Client: The target is the Trm112p-like protein from Roseimaritima: MIDQELLALIRCPITNQPLKQASDDLVSRCNQGVTAGTLQDRGQRAVTEPIEQLLVTEDQQWGYPVRSEIPTLIPDWAIELAAMPAE

The starting nanobody, numbered sequentially along its chain, is: QVQLQESGGGLVQAGGSLRLSCAASGSISSDSIMGWYRQAPGKQREFVAISILSVLYAAGSVKGRFTISRDNAKNTVYLQMNSLEPEDTAVYYCNVKADRGEYWGQGTQVTVSA

This is the structural model for those sequences.
Amino acid sequence: MIDQELLALIRCPITNQPLKQASDDLVSRCNQGVTAGTLQDRGQRAVTEPIEQLLVTEDQQWGYPVRSEIPTLIPDWAIELAAMPAE
Amino acid sequence: QVQLQESGGGLVQAGGSLRLSCAASGSISSDSIMGWYRQAPGKQREFVAISILSVLYAAGSVKGRFTISRDNAKNTVYLQMNSLEPEDTAVYYCNVKADRGEYWGQGTQVTVSA
């Protein structure tokens, strides 16, 4: 679980938008892609580790997995959420 | 490739101070994430402090006692540990997350005696 104080201090490294915790449904959709081997990050690398927490921009364009209690705010590691198949 | 060189650990009495350093070699950009984690025997590794996008942040359990700083010219992150308590005893690990991957140091032992 990410610290709420840290969450308030960080911003999306691509758009500078505030970040919020993704819904469980969105995390589940991303994990379907992880399991299927079809989810890629912005650097075109497969996301192979299941996502327990995801931070998203307010407009829900970009998602950042939380790893080791820290959001992975690396532009090439971002997930482009608008590009994911609808369920 | 990123290689990490940690230093500054050791034995210290409660109430004392230590300063850890972690120098990263290789290609490191200012948007890399550098930080410190620790692992006490029998426990899971836990977050201590991080430098992320110009934000310097310490975990609540060490806030006010530990301060992270970063020198981008030297590709080095520091952890100033003040008012050390025996519960701070752990192996402290440097971590870097960058475009090409995640890297861990080998760890440095910090032991705080009563």
């Amino acid at each position: 679980m990410i610290d709420q104080e840290l969450l308030a201090l960080i911003r999306c490294p691509i758009t500078n938008q505030p970040l919020k915790q993704a819904s469980d449904d969105l995390v589940s959709r991303c994990n379907q892609g992880v399991t299927a081997g079809t989810l890629q990050d912005r650097g075109q690398r497969a996301v192979t580790e299941p996502i327990e927490q995801l931070l998203v921009t307010e407009d829900q364009q970009w998602g950042y997995p939380v790893r080791s209690e820290i959001p992975t705010l690396i532009p090439d590691w971002a997930i482009e959420l608008a590009a994911m198949p609808a369920e | 490739q990123v290689q990490l060189q940690e230093s500054g650990g050791g034995l210290v009495q409660a109430g004392g101070s230590l300063r850890l350093s972690c120098a990263a070699s290789g290609s490191i950009s200012s948007d890399s994430i550098m930080g410190w984690y620790r692992q006490a025997p029998g426990k899971q590794r836990e977050f201590v402090a991080i430098s992320i996008l110009s934000v310097l942040y310490a975990a609540g359990s060490v806030k006010g006692r530990f301060t992270i700083s970063r020198d981008n010219a030297k590709n080095t992150v520091y952890l100033q540990m003040n008012s050390l308590e025996p519960e701070d005893t752990a192996v402290y690990y440097c971590n870097v997350k960058a475009d090409r991957g995640e890297y861990w140091g080998q760890g440095t032992q910090v032991t705080v005696s009563a």

Consultant: Every structure and change in binding described here is predicted rather than measured.

Client: The binder's E102, in CDR3, only grazes target W77. Could E102W give the binder a tighter hold?

Consultant: No, the predicted hold is looser. The tryptophan lies against target R67 and T72, but these contacts don't explain the loss. The starting design remains our template, the best design so far.

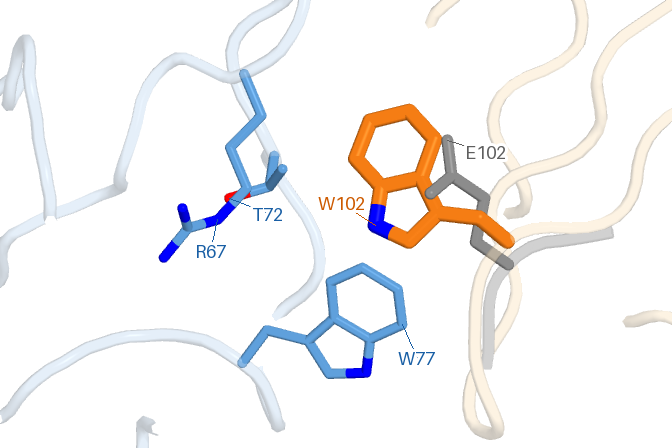
E102W beside target R67, T72 and W77, with the old side chain gray, the new one orange and target residues blue. These views use one predicted model apiece and draw its polar contacts as dashes; the text goes by what most predictions agree on, which may be fewer bonds.

Client: In CDR2, Y57 hydrogen-bonds to target D3 and rests against D3, E5, L6 and L9. Does binding rise after Y57R?

Consultant: No, it is predicted to fall. Arginine keeps only L6, and the binder's framework residues Y37 and F47 lose their hydrogen bonds to target S68 and E69. A flexible, charged chain probably covers this patch less well than the ring.

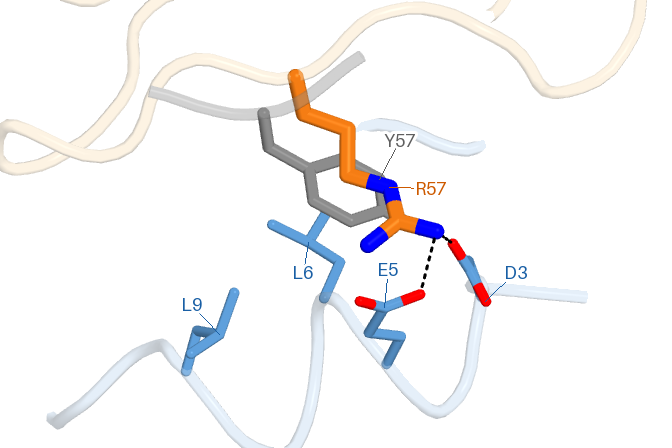
Y57R with target D3, E5, L6 and L9.

Client: Weaker or stronger: the binder with Y57T at that same patch?

Consultant: Far weaker, by prediction. No reliable binding arrangement emerges for this variant. Threonine has a hydroxyl too, but is presumably too short to reach D3 while covering the target's leucines.

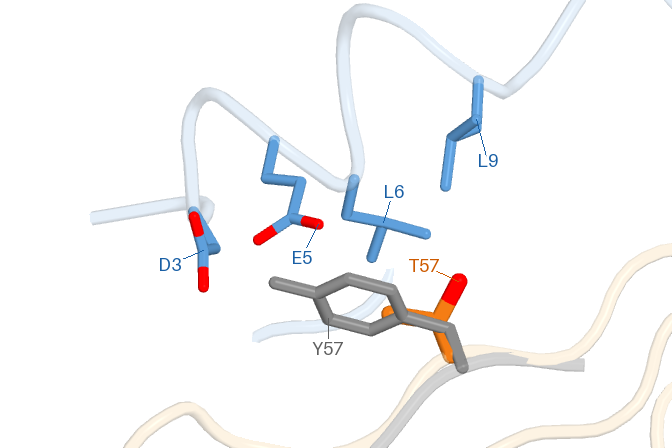
Y57T laid onto the template's pose, with target D3, E5, L6 and L9.

Client: I33, in CDR1, touches target T72, L73 and I74. Does I33F weaken binding?

Consultant: Yes, in the model it does. Phenylalanine meets target I70, P71 and T72 instead, and the binder's F47 loses contact with target E69. The ring may be too bulky to sit where isoleucine does along this loop.

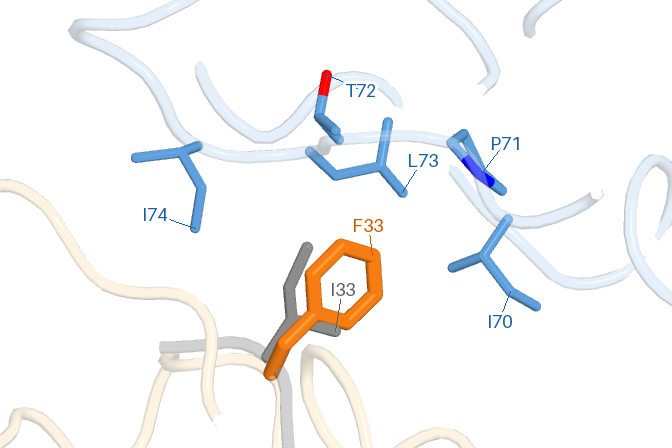
I33F along the target loop from I70 to I74.

Client: Back to the tyrosine covering target D3, E5, L6 and L9: does the nanobody bind better with Y57S?

Consultant: No, predicted binding is far worse, and the variant cannot be placed on the target with any certainty. Serine's small size likely leaves the leucines uncovered.

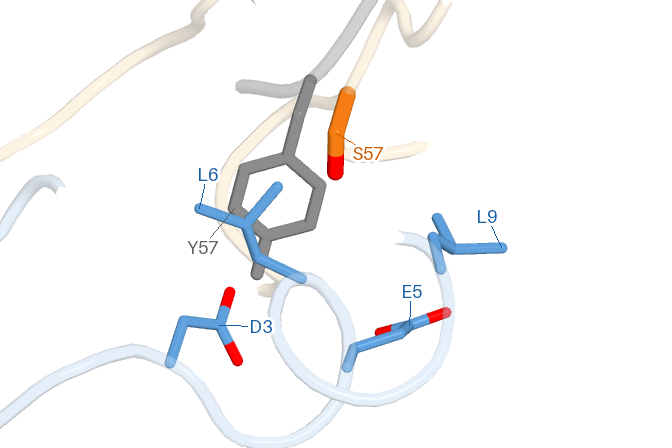
Y57S with target D3, E5, L6 and L9.

Client: I50, in CDR2, leans on target I70. Does I50N make this a better binder?

Consultant: No, a far worse one is predicted, with no dependable bound structure. Asparagine is similar in size but polar, which suggests that I70 needs a hydrophobic partner.

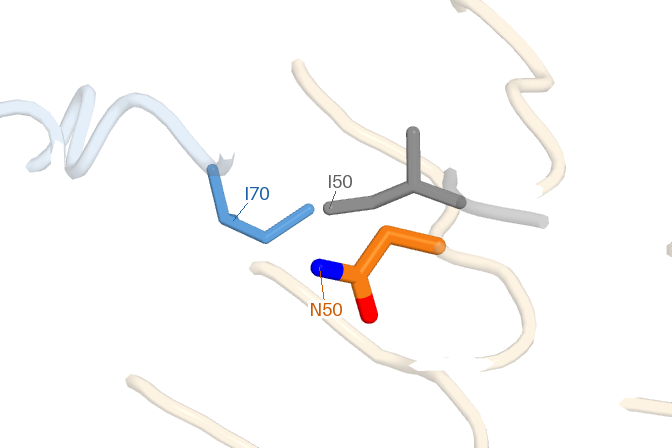
I50N beside target I70.

Client: D99, in CDR3, makes backbone hydrogen bonds with target R45 and W77. Could D99E tighten the hold?

Consultant: No, the computed hold stays similar, so the template is unchanged. Glutamate keeps the bond to W77, loses the one to R45, and touches target I74 and D76. Repulsion from D76 may offset the added contact.

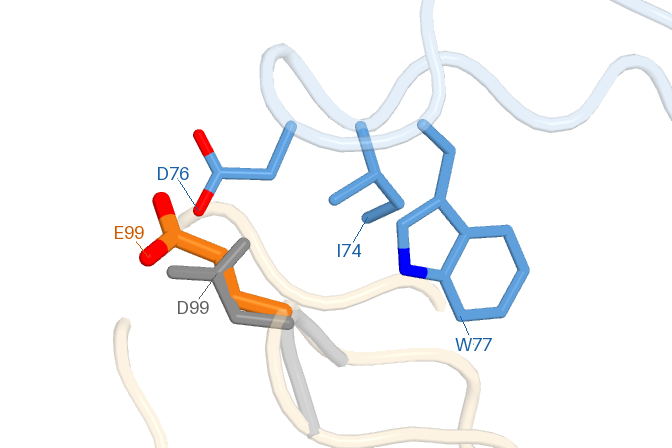
D99E with target I74, D76 and W77.

Client: K97, also in CDR3, sits against target T72 and W77. Tell me whether binding rises after K97M.

Consultant: Yes, predicted binding rises, and this variant becomes the template. Methionine contacts target R67 and W77. Removing a positive charge near R67 plausibly helps, even though the binder's F47 loses its hydrogen bond to target E69 and its L53 leaves target P13.

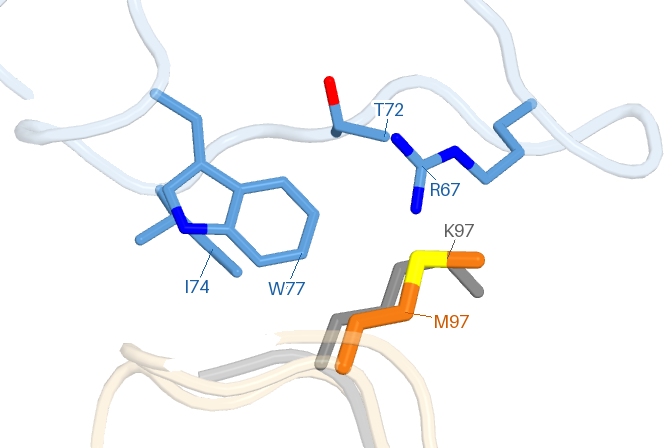
K97M with target R67, T72, I74 and W77.

Client: In this template, Y57 still bonds to target D3 and covers E5, L6 and L9. Is binding weaker or stronger with Y57E?

Consultant: Much weaker, the prediction says. The binder adopts a different pose, in which glutamate touches only L9. A negative charge is probably unwelcome beside the acidic D3 and E5, on top of the loss of the ring.

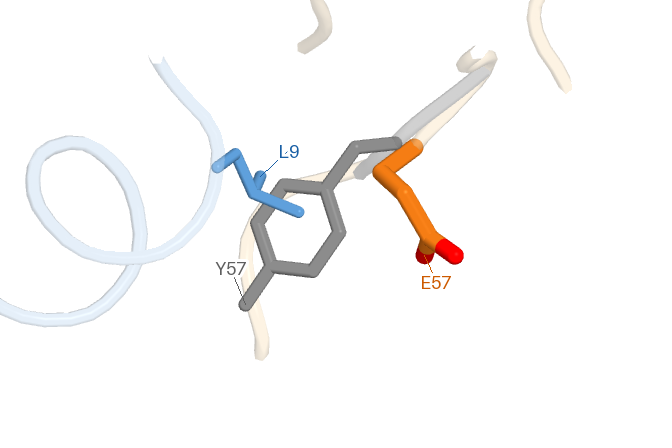
Y57E near target L9, with the previous binder laid onto the new pose.

Client: With K97M in place, does Y57R, replacing that same tyrosine, weaken binding?

Consultant: Yes, a large drop is predicted, and no trustworthy pose is found. Since both charges fare badly here, complementing the target's acidic residues seems no substitute for tyrosine's shape.

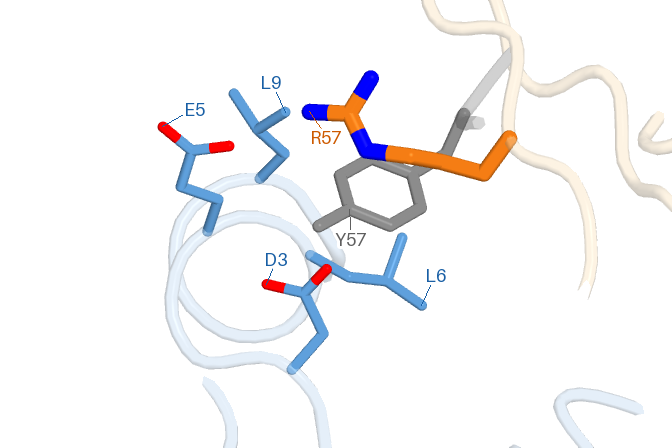
Y57R in the K97M template, with target D3, E5, L6 and L9.

Client: V55, in CDR2, touches L9 on a target helix. Does the nanobody bind better with V55F?

Consultant: Yes, it is predicted to bind better, and V55F joins K97M in the template. Phenylalanine also touches L9, perhaps covering more of this hydrophobic surface. Elsewhere, binder L53 regains target P13 and binder W104 meets target S68, while binder I52 leaves target P71.

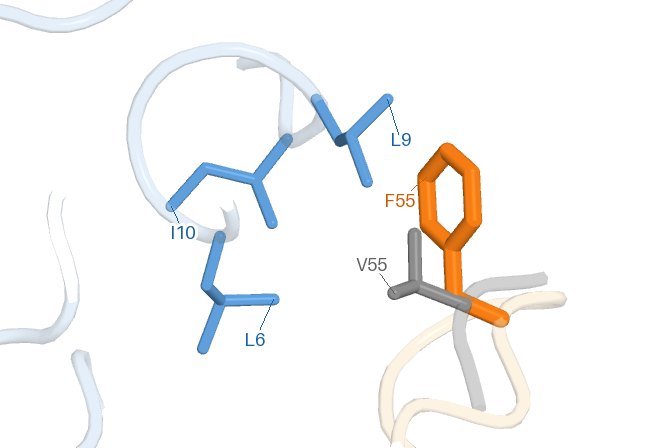
V55F with target L6, L9 and I10.

Client: In the current template, D99 has no consistent contact with the target. Does D99N make a better binder?

Consultant: Yes, by prediction it does, and the template takes this mutation too. Asparagine merely brushes target W77, so direct contact hardly explains the gain. Shedding a negative charge in the vicinity of target D76 may help, which would fit glutamate bringing no benefit earlier. Binder D31 and L53 now meet target I74, though D31 comes close to D76. Binder I33 and L53 lose target L73, and L53 also loses P13.

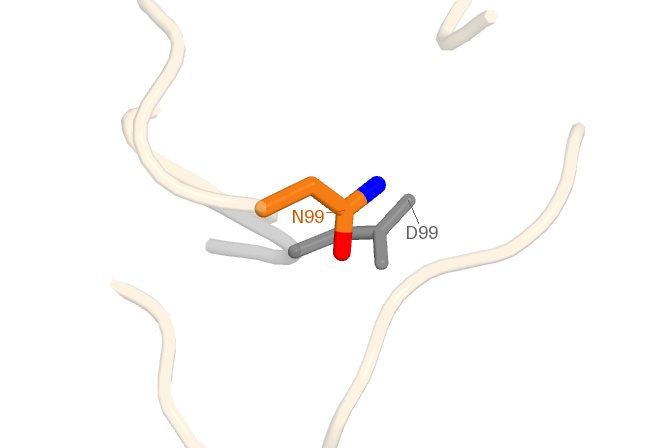
D99N, with no target residue near enough to draw.

Client: R100, in CDR3, forms a salt bridge with target D41 and a backbone hydrogen bond with R67, and lies against W77 and the like-charged R45. Could R100F give a tighter hold?

Consultant: No, the modelled hold is looser. Phenylalanine finds no lasting contact, and binder M97 loses target W77. The binder's A98 and N99 pick up R67 and W77 respectively, but apparently cannot make up for the arginine's salt bridge and reach.

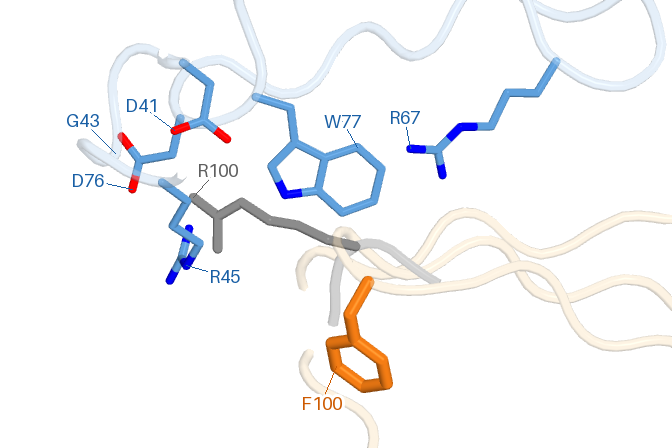
R100F with target D41, R45, R67 and W77.

Client: The template's Y57 now hydrogen-bonds to both target D3 and the backbone of L6, and still touches E5 and L9. Does binding rise after Y57F?

Consultant: No, computed binding falls. The ring stays against D3, E5 and L6, but both hydrogen bonds and the L9 contact go, and the pose shifts. Only the hydroxyl is removed, so it likely helps anchor the ring.

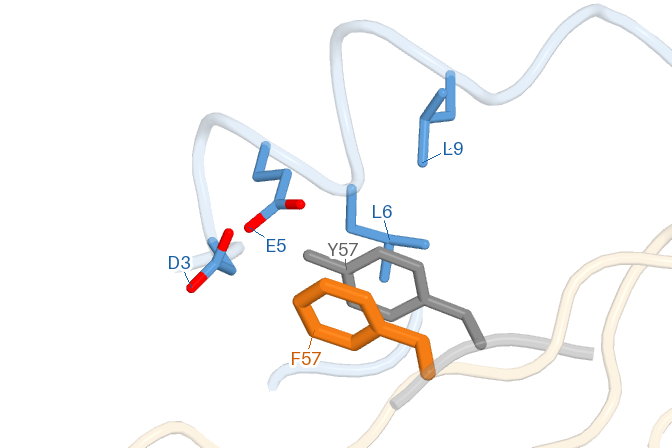
Y57F with target D3, E5, L6 and L9.

Client: The binder's M97 rests against target R67 and W77. Weaker or stronger with M97D?

Consultant: Neither, as predicted binding is about the same, and methionine stays. Aspartate forms a salt bridge with R67, and binder N99 gains a hydrogen bond to it, but binder R100 loses target D41 and W77. These changes may cancel. That such different residues do comparably suggests that the earlier gain comes mainly from removing lysine.

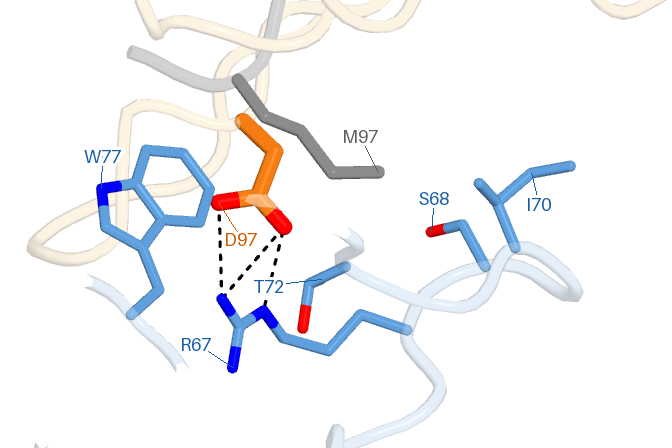
M97D with target R67, S68, I70, T72 and W77.

Client: Given the binder tyrosine's hydrogen bonds to target D3 and L6, does Y57W weaken binding?

Consultant: Yes, it is expected to. Tryptophan covers D3, E5, L6 and L9 but makes neither hydrogen bond, and binder D31 and L53 lose target I74. Aromatic coverage alone appears insufficient.

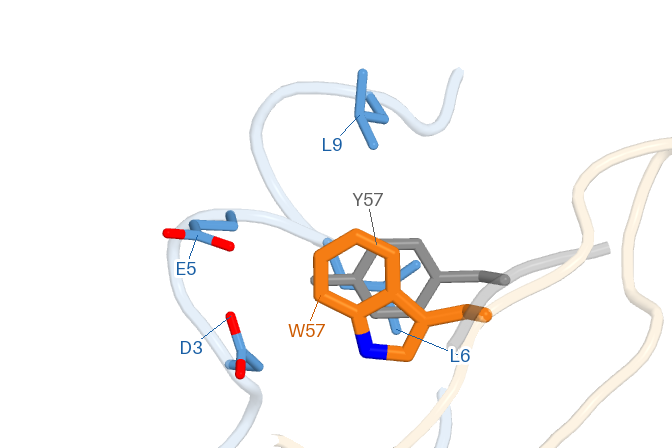
Y57W with target D3, E5, L6 and L9.

Client: I52, in CDR2, nestles against target I70 and L73. Does the nanobody bind better with I52F?

Consultant: No, far worse in the prediction. Phenylalanine keeps L73 but loses I70, and binder D31 and L53 again come away from target I74. As at binder position 33, a large ring probably fits this loop poorly, although the contacts don't fully explain so large a drop.

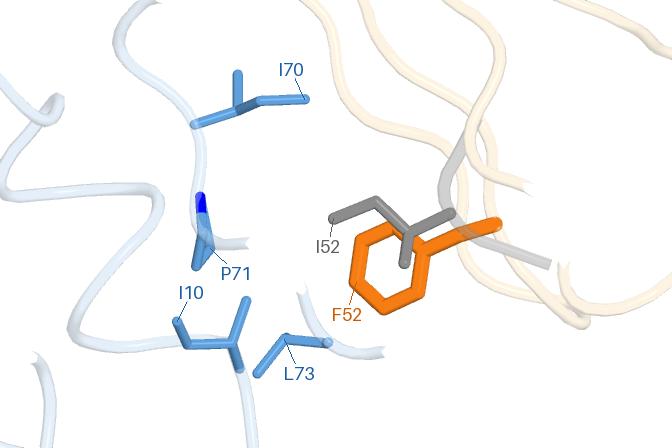
I52F with target I10, I70, P71 and L73.

Client: Which design is best overall?

Consultant: The K97M/V55F/D99N variant, which has a confidently modelled interface and is predicted to bind far better than the start: QVQLQESGGGLVQAGGSLRLSCAASGSISSDSIMGWYRQAPGKQREFVAISILSFLYAAGSVKGRFTISRDNAKNTVYLQMNSLEPEDTAVYYCNVMANRGEYWGQGTQVTVSA

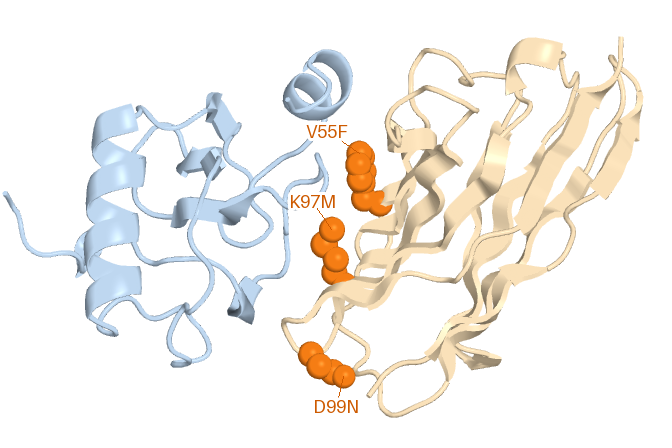
The whole final complex, with the target pale blue, the binder pale orange and the side chains of K97M/V55F/D99N as orange spheres.

Client: So what does this target want from a binder?

Consultant: At the target's N-terminal helix, the predictions favor tyrosine at binder position 57, pairing a ring over L6 and L9 with hydrogen bonds to D3 and the L6 backbone. Every replacement tried, whether small, charged or aromatic, fares worse. Beside it they favor phenylalanine over valine at 55, which meets target L6 and I10 in the final model.

Along the target loop from I70 to I74, they favor the binder's branched, hydrophobic isoleucines at 33, 50 and 52. Avoid phenylalanine at 33 or 52, and polar asparagine at 50. Binder Y37, F47 and K63 also contact target S68, I70 and E5 respectively, though no variant tests them.

In CDR3, charge placement seems to matter more than bulk. The predictions favor methionine or aspartate over lysine at 97, facing target R67, neutral asparagine at 99, and arginine at 100 to pair with target D41. They argue against trading the binder's R100 or E102 for the large aromatic residues tried there.